Student: The target is a reactive intermediate/imine deaminase from Terriglobales: MTVGESKGLPFSDGMLVGNTLYIAGQEGTDTNNKLLAGGIGPETQQALENIQNVVKAAGFELKDVVAVTVYLADIHEFGDMNKVYRSVMPDPKPARATVQVAALVNNARIEISAIAVKGK

The starting binder is this nanobody: QVQLQESGGGLVQAGGSLRLSCAASGSISSNYHLGWYRQAPGKQRELVAVILSGSTLYADSVKGRFTISRDNAKNTVYLQMDSLRPEDTAVYYCNAESIINASDEYWGQGTQVTVSS

Predicted starting complex, target first:
Amino acid sequence: MTVGESKGLPFSDGMLVGNTLYIAGQEGTDTNNKLLAGGIGPETQQALENIQNVVKAAGFELKDVVAVTVYLADIHEFGDMNKVYRSVMPDPKPARATVQVAALVNNARIEISAIAVKGK
Amino acid sequence: QVQLQESGGGLVQAGGSLRLSCAASGSISSNYHLGWYRQAPGKQRELVAVILSGSTLYADSVKGRFTISRDNAKNTVYLQMDSLRPEDTAVYYCNAESIINASDEYWGQGTQVTVSS
């Protein structure tokens, strides 16, 4: 079962399977699908807001997120990313992996994917 | 030990301005994120503004009205608050958090900002 508005793209923002929501990678794009200016800080904030919108659309809450993968264009931006992440994500904190990749779509500084589970 | 001391809070009418200051006693290195948080009665503490390594970040509710800045020579961080609204009423806290180790953080005592309509 797909979650979120169809955008004519070859993937869904979320896929709900039983009590598990699989959330597509989110970048720091605004409601006009434009990447925010200002680098890793604003992009992280917006990417997490975009995840929150997907979880809410599925009837989940951000606290239901149990696994997160963070993809960074530059691992040296981890500290700045982590400060923003900590200010947004509720307890209990999900399991997380953070890695540097060779490149991100849109030349983004960050992309975040997640899995949420209800009733855990 | 580092101590953070906020000042500049007070009572102001809606539409007015205040400038908060946070002076550090001791040494705060460039390895710390410096920021401002606020807590209104009955609400959770929320991030207002933070100076990151390569950018600044603001809560959506304050963008365009508040400006965070730093004077490294004075070991002081400021929050310029313009176009104040009653919903900005809160205790404002200065925060310093190590970029490397989030458990290495410091908080000020807080300064009350009250915005009357």
């Amino acid at each position: 079962m797909t979650v979120g508005e169809s955008k004519g793209l070859p993937f869904s923002d979320g896929m709900l399977v039983g009590n598990t929501l699989y959330i597509a990678g989110q970048e720091g794009t605004d409601t006009n699908n434009k990447l925010l200016a200002g680098g890793i800080g604003p992009e992280t904030q917006q990417a997490l807001e975009n995840i929150q919108n997907v979880v809410k659309a599925a009837g989940f809450e951000l606290k239901d997120v149990v696994a997160v993968t963070v993809y960074l264009a530059d691992i040296h931006e981890f500290g700045d990313m982590n400060k923003v992440y900590r200010s947004v994500m509720p307890d209990p904190k999900p399991a997380r992996a953070t890695v540097q990749v060779a490149a991100l779509v849109n030349n983004a500084r960050i992309e975040i994917s997640a899995i949420a589970v209800k009733g855990k | 030990q580092v101590q953070l001391q906020e000042s500049g809070g007070g009572l102001v009418q809606a539409g007015g301005s205040l400038r908060l200051s946070c002076a550090a006693s001791g040494s705060i290195s460039s390895n710390y994120h410096l920021g401002w948080y606020r807590q209104a009665p009955g609400k959770q503490r929320e991030l207002v503004a933070v100076i990151l390594s390569g950018s600044t970040l603001y809560a959506d509710s304050v963008k365009g009205r508040f400006t965070i800045s730093r004077d490294n020579a004075k070991n002081t961080v400021y929050l310029q608050m313009d176009s104040l609204r009653p919903e900005d009423t809160a205790v404002y806290y200065c925060n310093a958090e190590s970029i490397i180790n989030a458990s290495d953080e410091y908080w000020g005592q807080g300064t009350q900002v009250t915005v009357s309509s």

Every structure and binding outcome here is a prediction from a modelled interface, not a measurement.

Numbering each chain sequentially, should we expect the binder to improve with His33→Phe, Val50→Ile and Leu52→Phe?

Tutor: No, expect a decline. All three original residues pack against the target's Lys83, and His33 hydrogen-bonds to its Asp80, which phenylalanine cannot do. The variant has no reliable placement, perhaps through crowding or that missing bond.

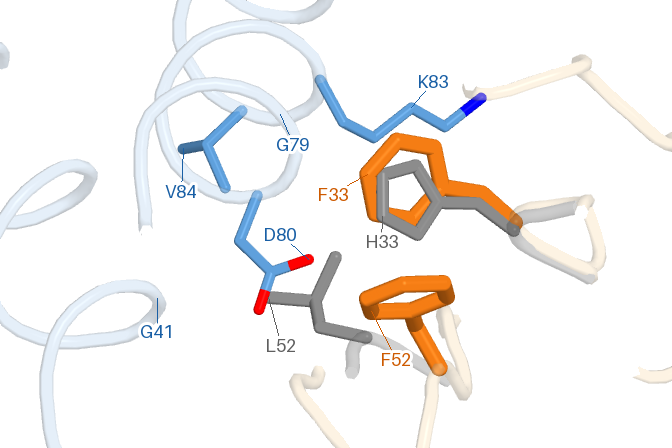
His33→Phe and Leu52→Phe overlaid on the earlier pose near target Asp80 and Lys83, with old side chains gray, new ones orange and target residues blue. Throughout, dashed lines are the polar contacts of just the one model drawn; the text goes by what most predictions agree on, which may be fewer bonds.

Student: Would Gly54→Pro, Ile99→Val and Ala102→Pro strengthen the grip?

Tutor: No, the predicted grip weakens. The originals graze the target's Asp80 and rest against its Gly79 and Arg86, respectively. The new pose is uncertain, and no single change can be blamed.

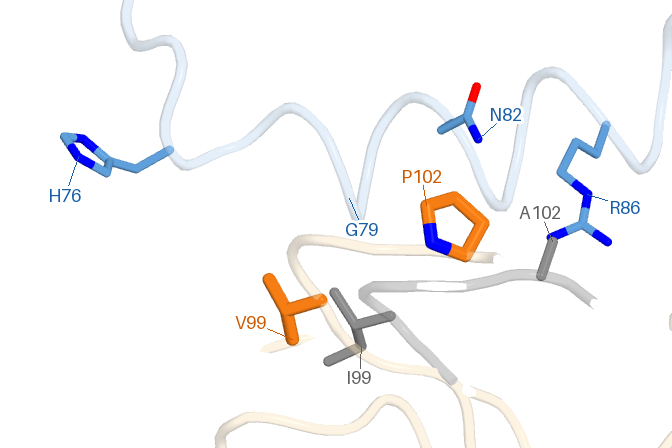
Ile99→Val and Ala102→Pro beside target Gly79 and Arg86.

Student: What is your estimate for Leu52→Trp, Ser53→Lys and Leu57→Val?

Tutor: Binding weakens, by this estimate, with no dependable pose. Ser53 hydrogen-bonds to the target's Asp80 through both backbone and side chain, and lysine may be too long despite its complementary charge. The leucines' packing, around target Lys83 and Val84, could also suffer.

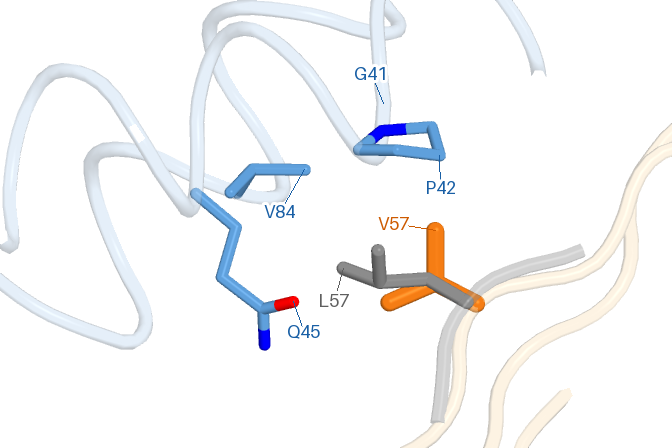
Leu57→Val overlaid on the earlier pose near target Pro42, Gln45 and Val84.

Student: Does Ala102→Gln make the binder stickier?

Tutor: No, it is predicted to be less sticky. Alanine in this CDR3 position lies against the target's Arg86. The glutamine variant cannot be placed confidently, and the contacts don't reveal why.

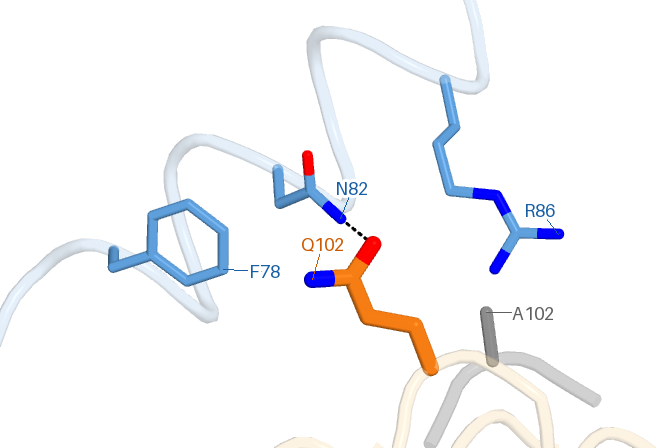
Ala102→Gln near target Asn82 and Arg86.

Student: Imagine a version with Leu52→Phe, Ser53→Met and Gly54→Trp. How would its affinity compare?

Tutor: Lower predicted affinity, and an unresolved pose. All three CDR2 positions lie by the target's Asp80, so added bulk and the loss of serine's hydroxyl are both plausible causes.

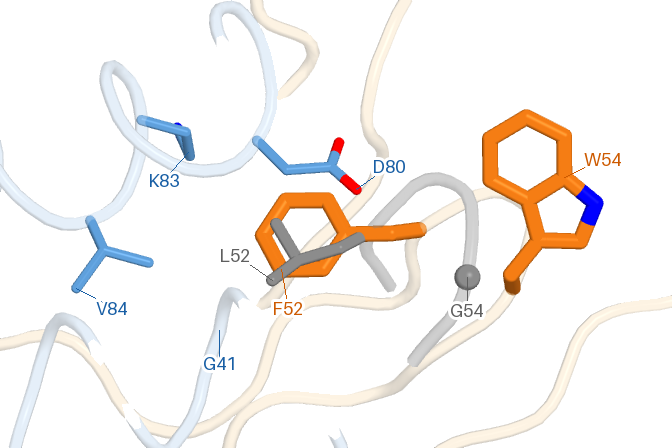
Leu52→Phe and Gly54→Trp overlaid on the earlier pose near target Asp80 and Lys83.

Student: Should we expect improvement from Val50→Thr, Ser55→Gly and Ile99→Leu?

Tutor: No, expect a decline. Val50 meets the target's Lys83, Ile99 its Gly79, and Ser55 only brushes the region around its Gly41. No trustworthy pose emerges, and these contacts single out no cause.

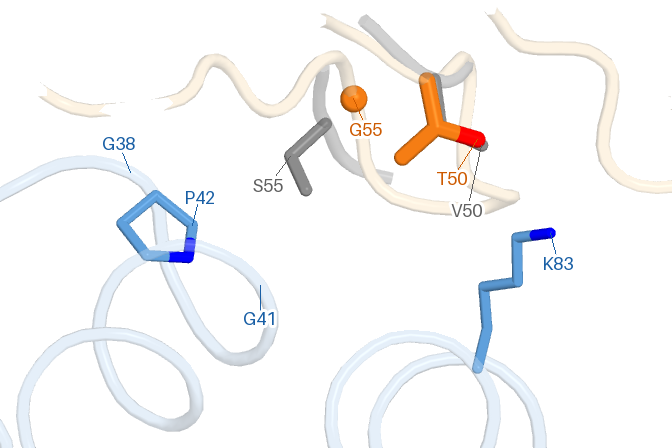
Val50→Thr and Ser55→Gly near target Gly41, Pro42 and Lys83.

Student: Would Glu97→Tyr strengthen the grip?

Tutor: No, it is predicted to weaken it. Glu97 forms salt bridges with the target's Lys83 and Arg86. Neutral tyrosine cannot pair with those positive charges, which probably explains why the pose becomes uncertain.

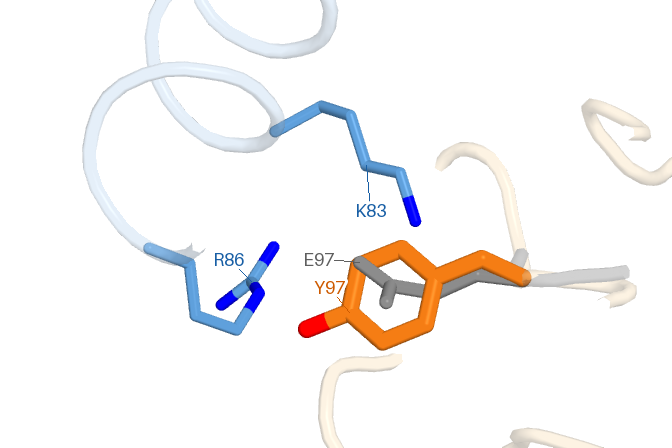
Glu97→Tyr overlaid on the earlier pose beside target Lys83 and Arg86.

Student: What is your estimate for Ser53→Thr, Gly54→Arg and Leu57→Asn?

Tutor: Binding strengthens, by this estimate. Thr53 keeps both hydrogen bonds to the target's Asp80, which Arg54 only skims. Asn57 retains leucine's packing against target Gly41, Pro42 and Val84 while hydrogen-bonding to Gln45, as the binder's Asp60 now does too. Those polar contacts may help, though credit is shared. All three changes carry forward.

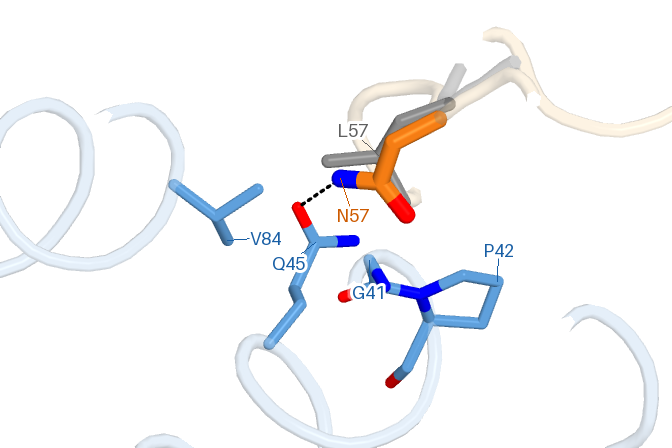
Leu57→Asn among target Gly41, Pro42, Gln45 and Val84.

Student: Does Thr53→Tyr make it stickier?

Tutor: No, far less sticky in the prediction, with no credible pose. Tyrosine has a hydroxyl too, but beyond a large ring. Bonding to the target's Asp80 seems to need one close to the backbone.

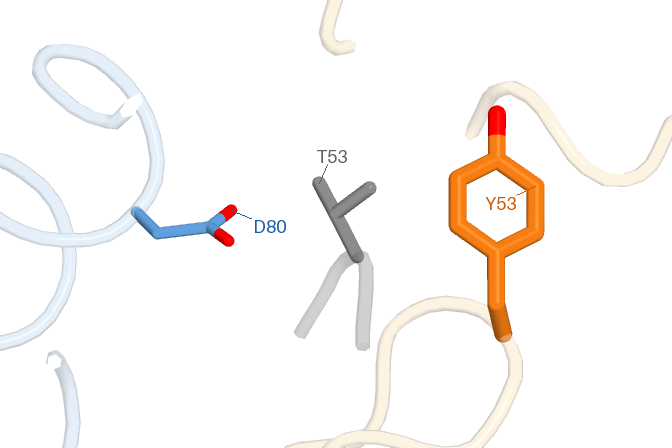
Thr53→Tyr overlaid on the earlier pose beside target Asp80.

Student: Imagine changing only Ile99→Val in the best design so far. How would affinity compare?

Tutor: Much higher predicted affinity, so valine stays. It rests against the target's Gly79 just as isoleucine does. The new contacts are elsewhere: the binder's Arg54 forms salt bridges with target Asp74 and Glu77. The smaller side chain may let the binder settle differently. It also belonged to an earlier losing combination, so a group's outcome need not apply to each member.

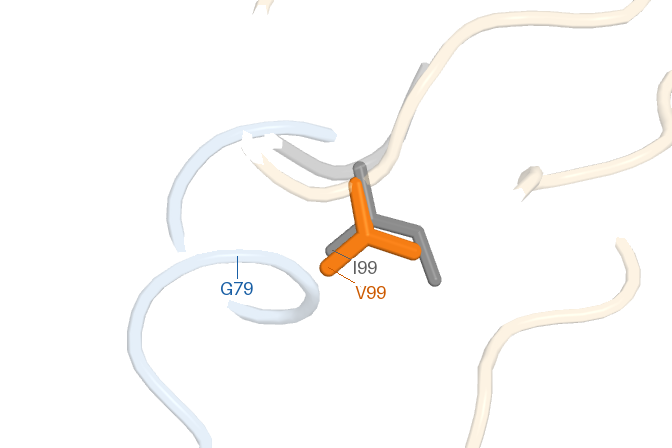
Ile99→Val against target Gly79.

Student: Should we expect improvement from Leu52→Arg and Asn57→His?

Tutor: No, expect a steep decline, without a reliable pose. Leu52 lies against the target's Asp80 and Lys83, where arginine would meet a like charge as well as an opposite one. Histidine might also disrupt Asn57's bond to target Gln45.

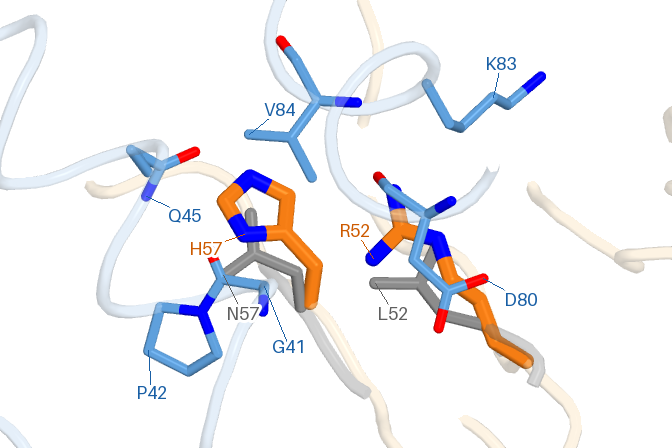
Leu52→Arg and Asn57→His overlaid on the earlier pose near target Gln45, Asp80 and Lys83.

Student: Would Thr53→Leu, Arg54→Ser and Glu97→Gln strengthen the grip?

Tutor: No, the predicted grip is far weaker and the pose unclear. Together they remove the hydroxyl facing the target's Asp80 and the charges pairing with its Asp74, Glu77, Lys83 and Arg86. Any of these losses could matter.

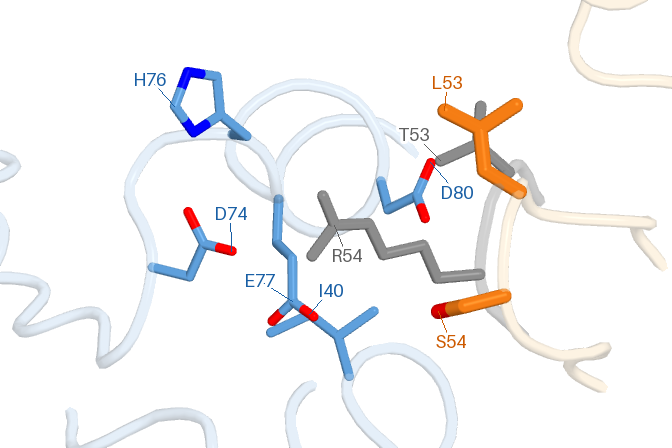
Arg54→Ser and Thr53→Leu overlaid on the earlier pose near target Asp74, Glu77 and Asp80.

Student: What is your estimate for Ser55→Gly and Ala102→Pro?

Tutor: Binding strengthens, by this estimate, and both are kept. Glycine gives up serine's hydrogen bond to the backbone of target Gly41 and makes no lasting contact. Proline packs against target Arg86, which alanine only grazes in the preceding design. Its ring may also steady CDR3, but neither change is tested alone.

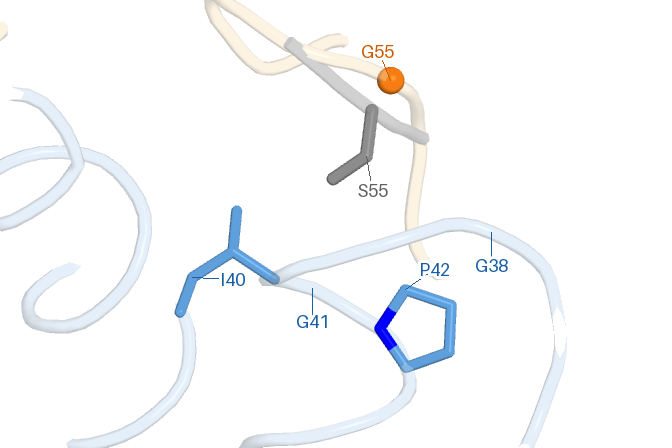
Ser55→Gly near target Gly38, Gly41 and Pro42.

Student: Do His33→Tyr, Thr56→Ile and Asp104→Leu make it stickier?

Tutor: No, it is predicted to be less sticky. Tyr33 keeps histidine's contacts with the target's Asp80 and Lys83 and adds backbone bonds at Gly79 and Asp80. Binder position 56 still just brushes target Pro42, and 104 stays out of steady contact. However, the binder's Pro102 loses its packing on target Arg86, which may offset the gains.

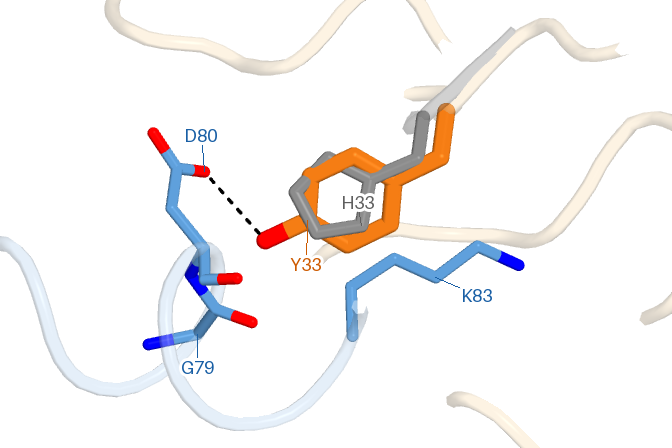
His33→Tyr beside target Gly79, Asp80 and Lys83.

Student: Imagine a version with His33→Glu, Thr53→Arg and Tyr58→Asn. How would affinity compare?

Tutor: Much lower predicted affinity, with no convincing pose. His33 and Thr53 both bond to the target's Asp80, which glutamate could repel and arginine could crowd. Tyr58 bonds to target Gln45 through the backbone, so the effect of replacing its side chain is unclear.

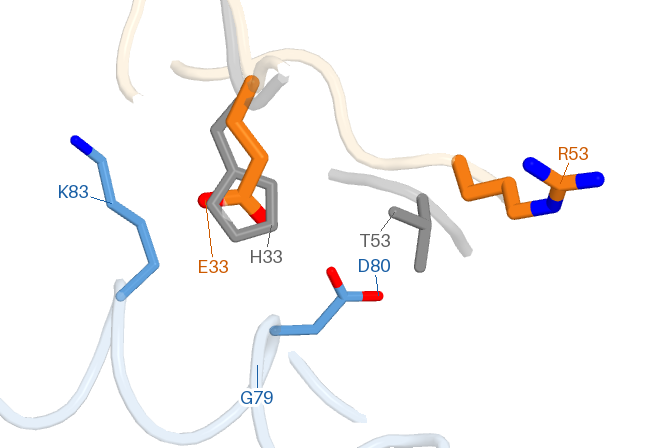
His33→Glu and Thr53→Arg overlaid on the earlier pose near target Asp80 and Lys83.

Student: Should we expect improvement from Ala59→Tyr and Pro102→Trp?

Tutor: No, expect a decline. Where alanine skims the target's Gln45, tyrosine packs against it and hydrogen-bonds to Ser87. Tryptophan touches target Asn82 as well as Arg86. But the binder loses Leu47's packing on target Ser87, Tyr58's bond to Gln45 and Glu97's packing on Lys83, suggesting that the big rings displace existing contacts.

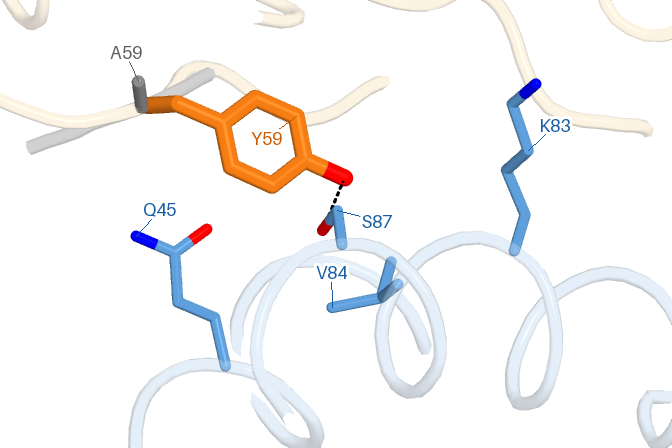
Ala59→Tyr near target Gln45 and Ser87.

Student: Would Thr53→His, Arg54→Ser and Asn57→Tyr strengthen the grip?

Tutor: No, the predicted grip weakens sharply, and placement is doubtful. Serine cannot reproduce the salt bridges to the target's Asp74 and Glu77, and rings may fit poorly where the small polar residues meet its Asp80 and Gln45.

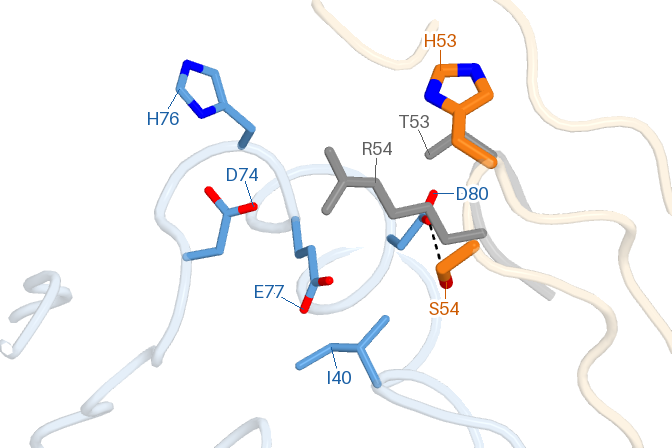
Arg54→Ser and Thr53→His near target Asp74, Glu77 and Asp80.

Student: What is your estimate for Thr53→Asn, Arg54→Phe and Tyr58→Ser?

Tutor: Binding weakens greatly, by this estimate, with no secure pose. Phenylalanine brings no charge to the target's Asp74 and Glu77, and asparagine may not match threonine's geometry at Asp80. Serine could in principle keep the backbone bond to target Gln45.

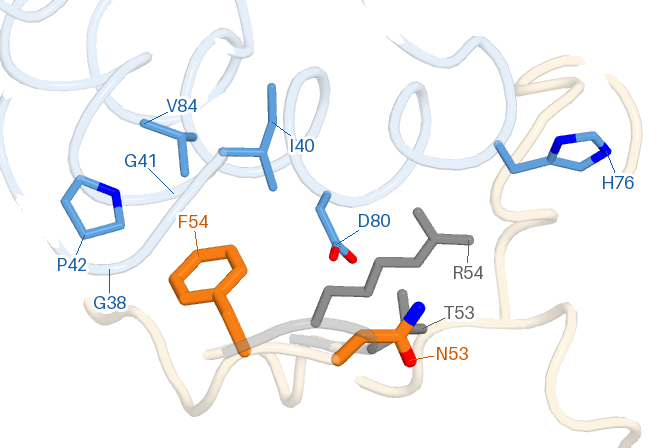
Arg54→Phe and Thr53→Asn near target His76 and Asp80.

Student: Which design is best overall?

Tutor: The one carrying Ser53→Thr, Gly54→Arg, Ser55→Gly, Leu57→Asn, Ile99→Val and Ala102→Pro. Its modelled interface is confident, and it is predicted to bind far better than the start: QVQLQESGGGLVQAGGSLRLSCAASGSISSNYHLGWYRQAPGKQRELVAVILTRGTNYADSVKGRFTISRDNAKNTVYLQMDSLRPEDTAVYYCNAESVINPSDEYWGQGTQVTVSS

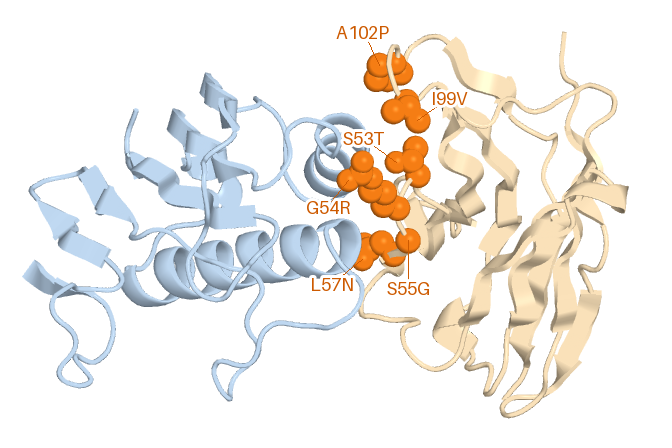
The final complex, with the target pale blue, the binder pale orange and changed side chains as orange spheres.

Student: What does this target want from a binder?

Tutor: The predictions favor a close fit along the target helix bearing Asp80 and Lys83. Asp80 takes hydrogen bonds from the binder's His33 and a small hydroxyl residue at 53. Lys83 is surrounded by binder His33, Val50 and Leu52, with a hydrogen bond from Tyr37. An acid at binder position 97 pairs with target Lys83 and Arg86, while arginine at 54 reaches target Asp74 and Glu77.

Around that core, they favor compact binder residues: valine at 99 against target Gly79, asparagine at 57 by Gln45, and proline at 102 against Arg86, though the last two gain only alongside other changes. They argue against larger side chains at 53, losing the salt bridges, and bulky additions that win new contacts at the expense of existing ones.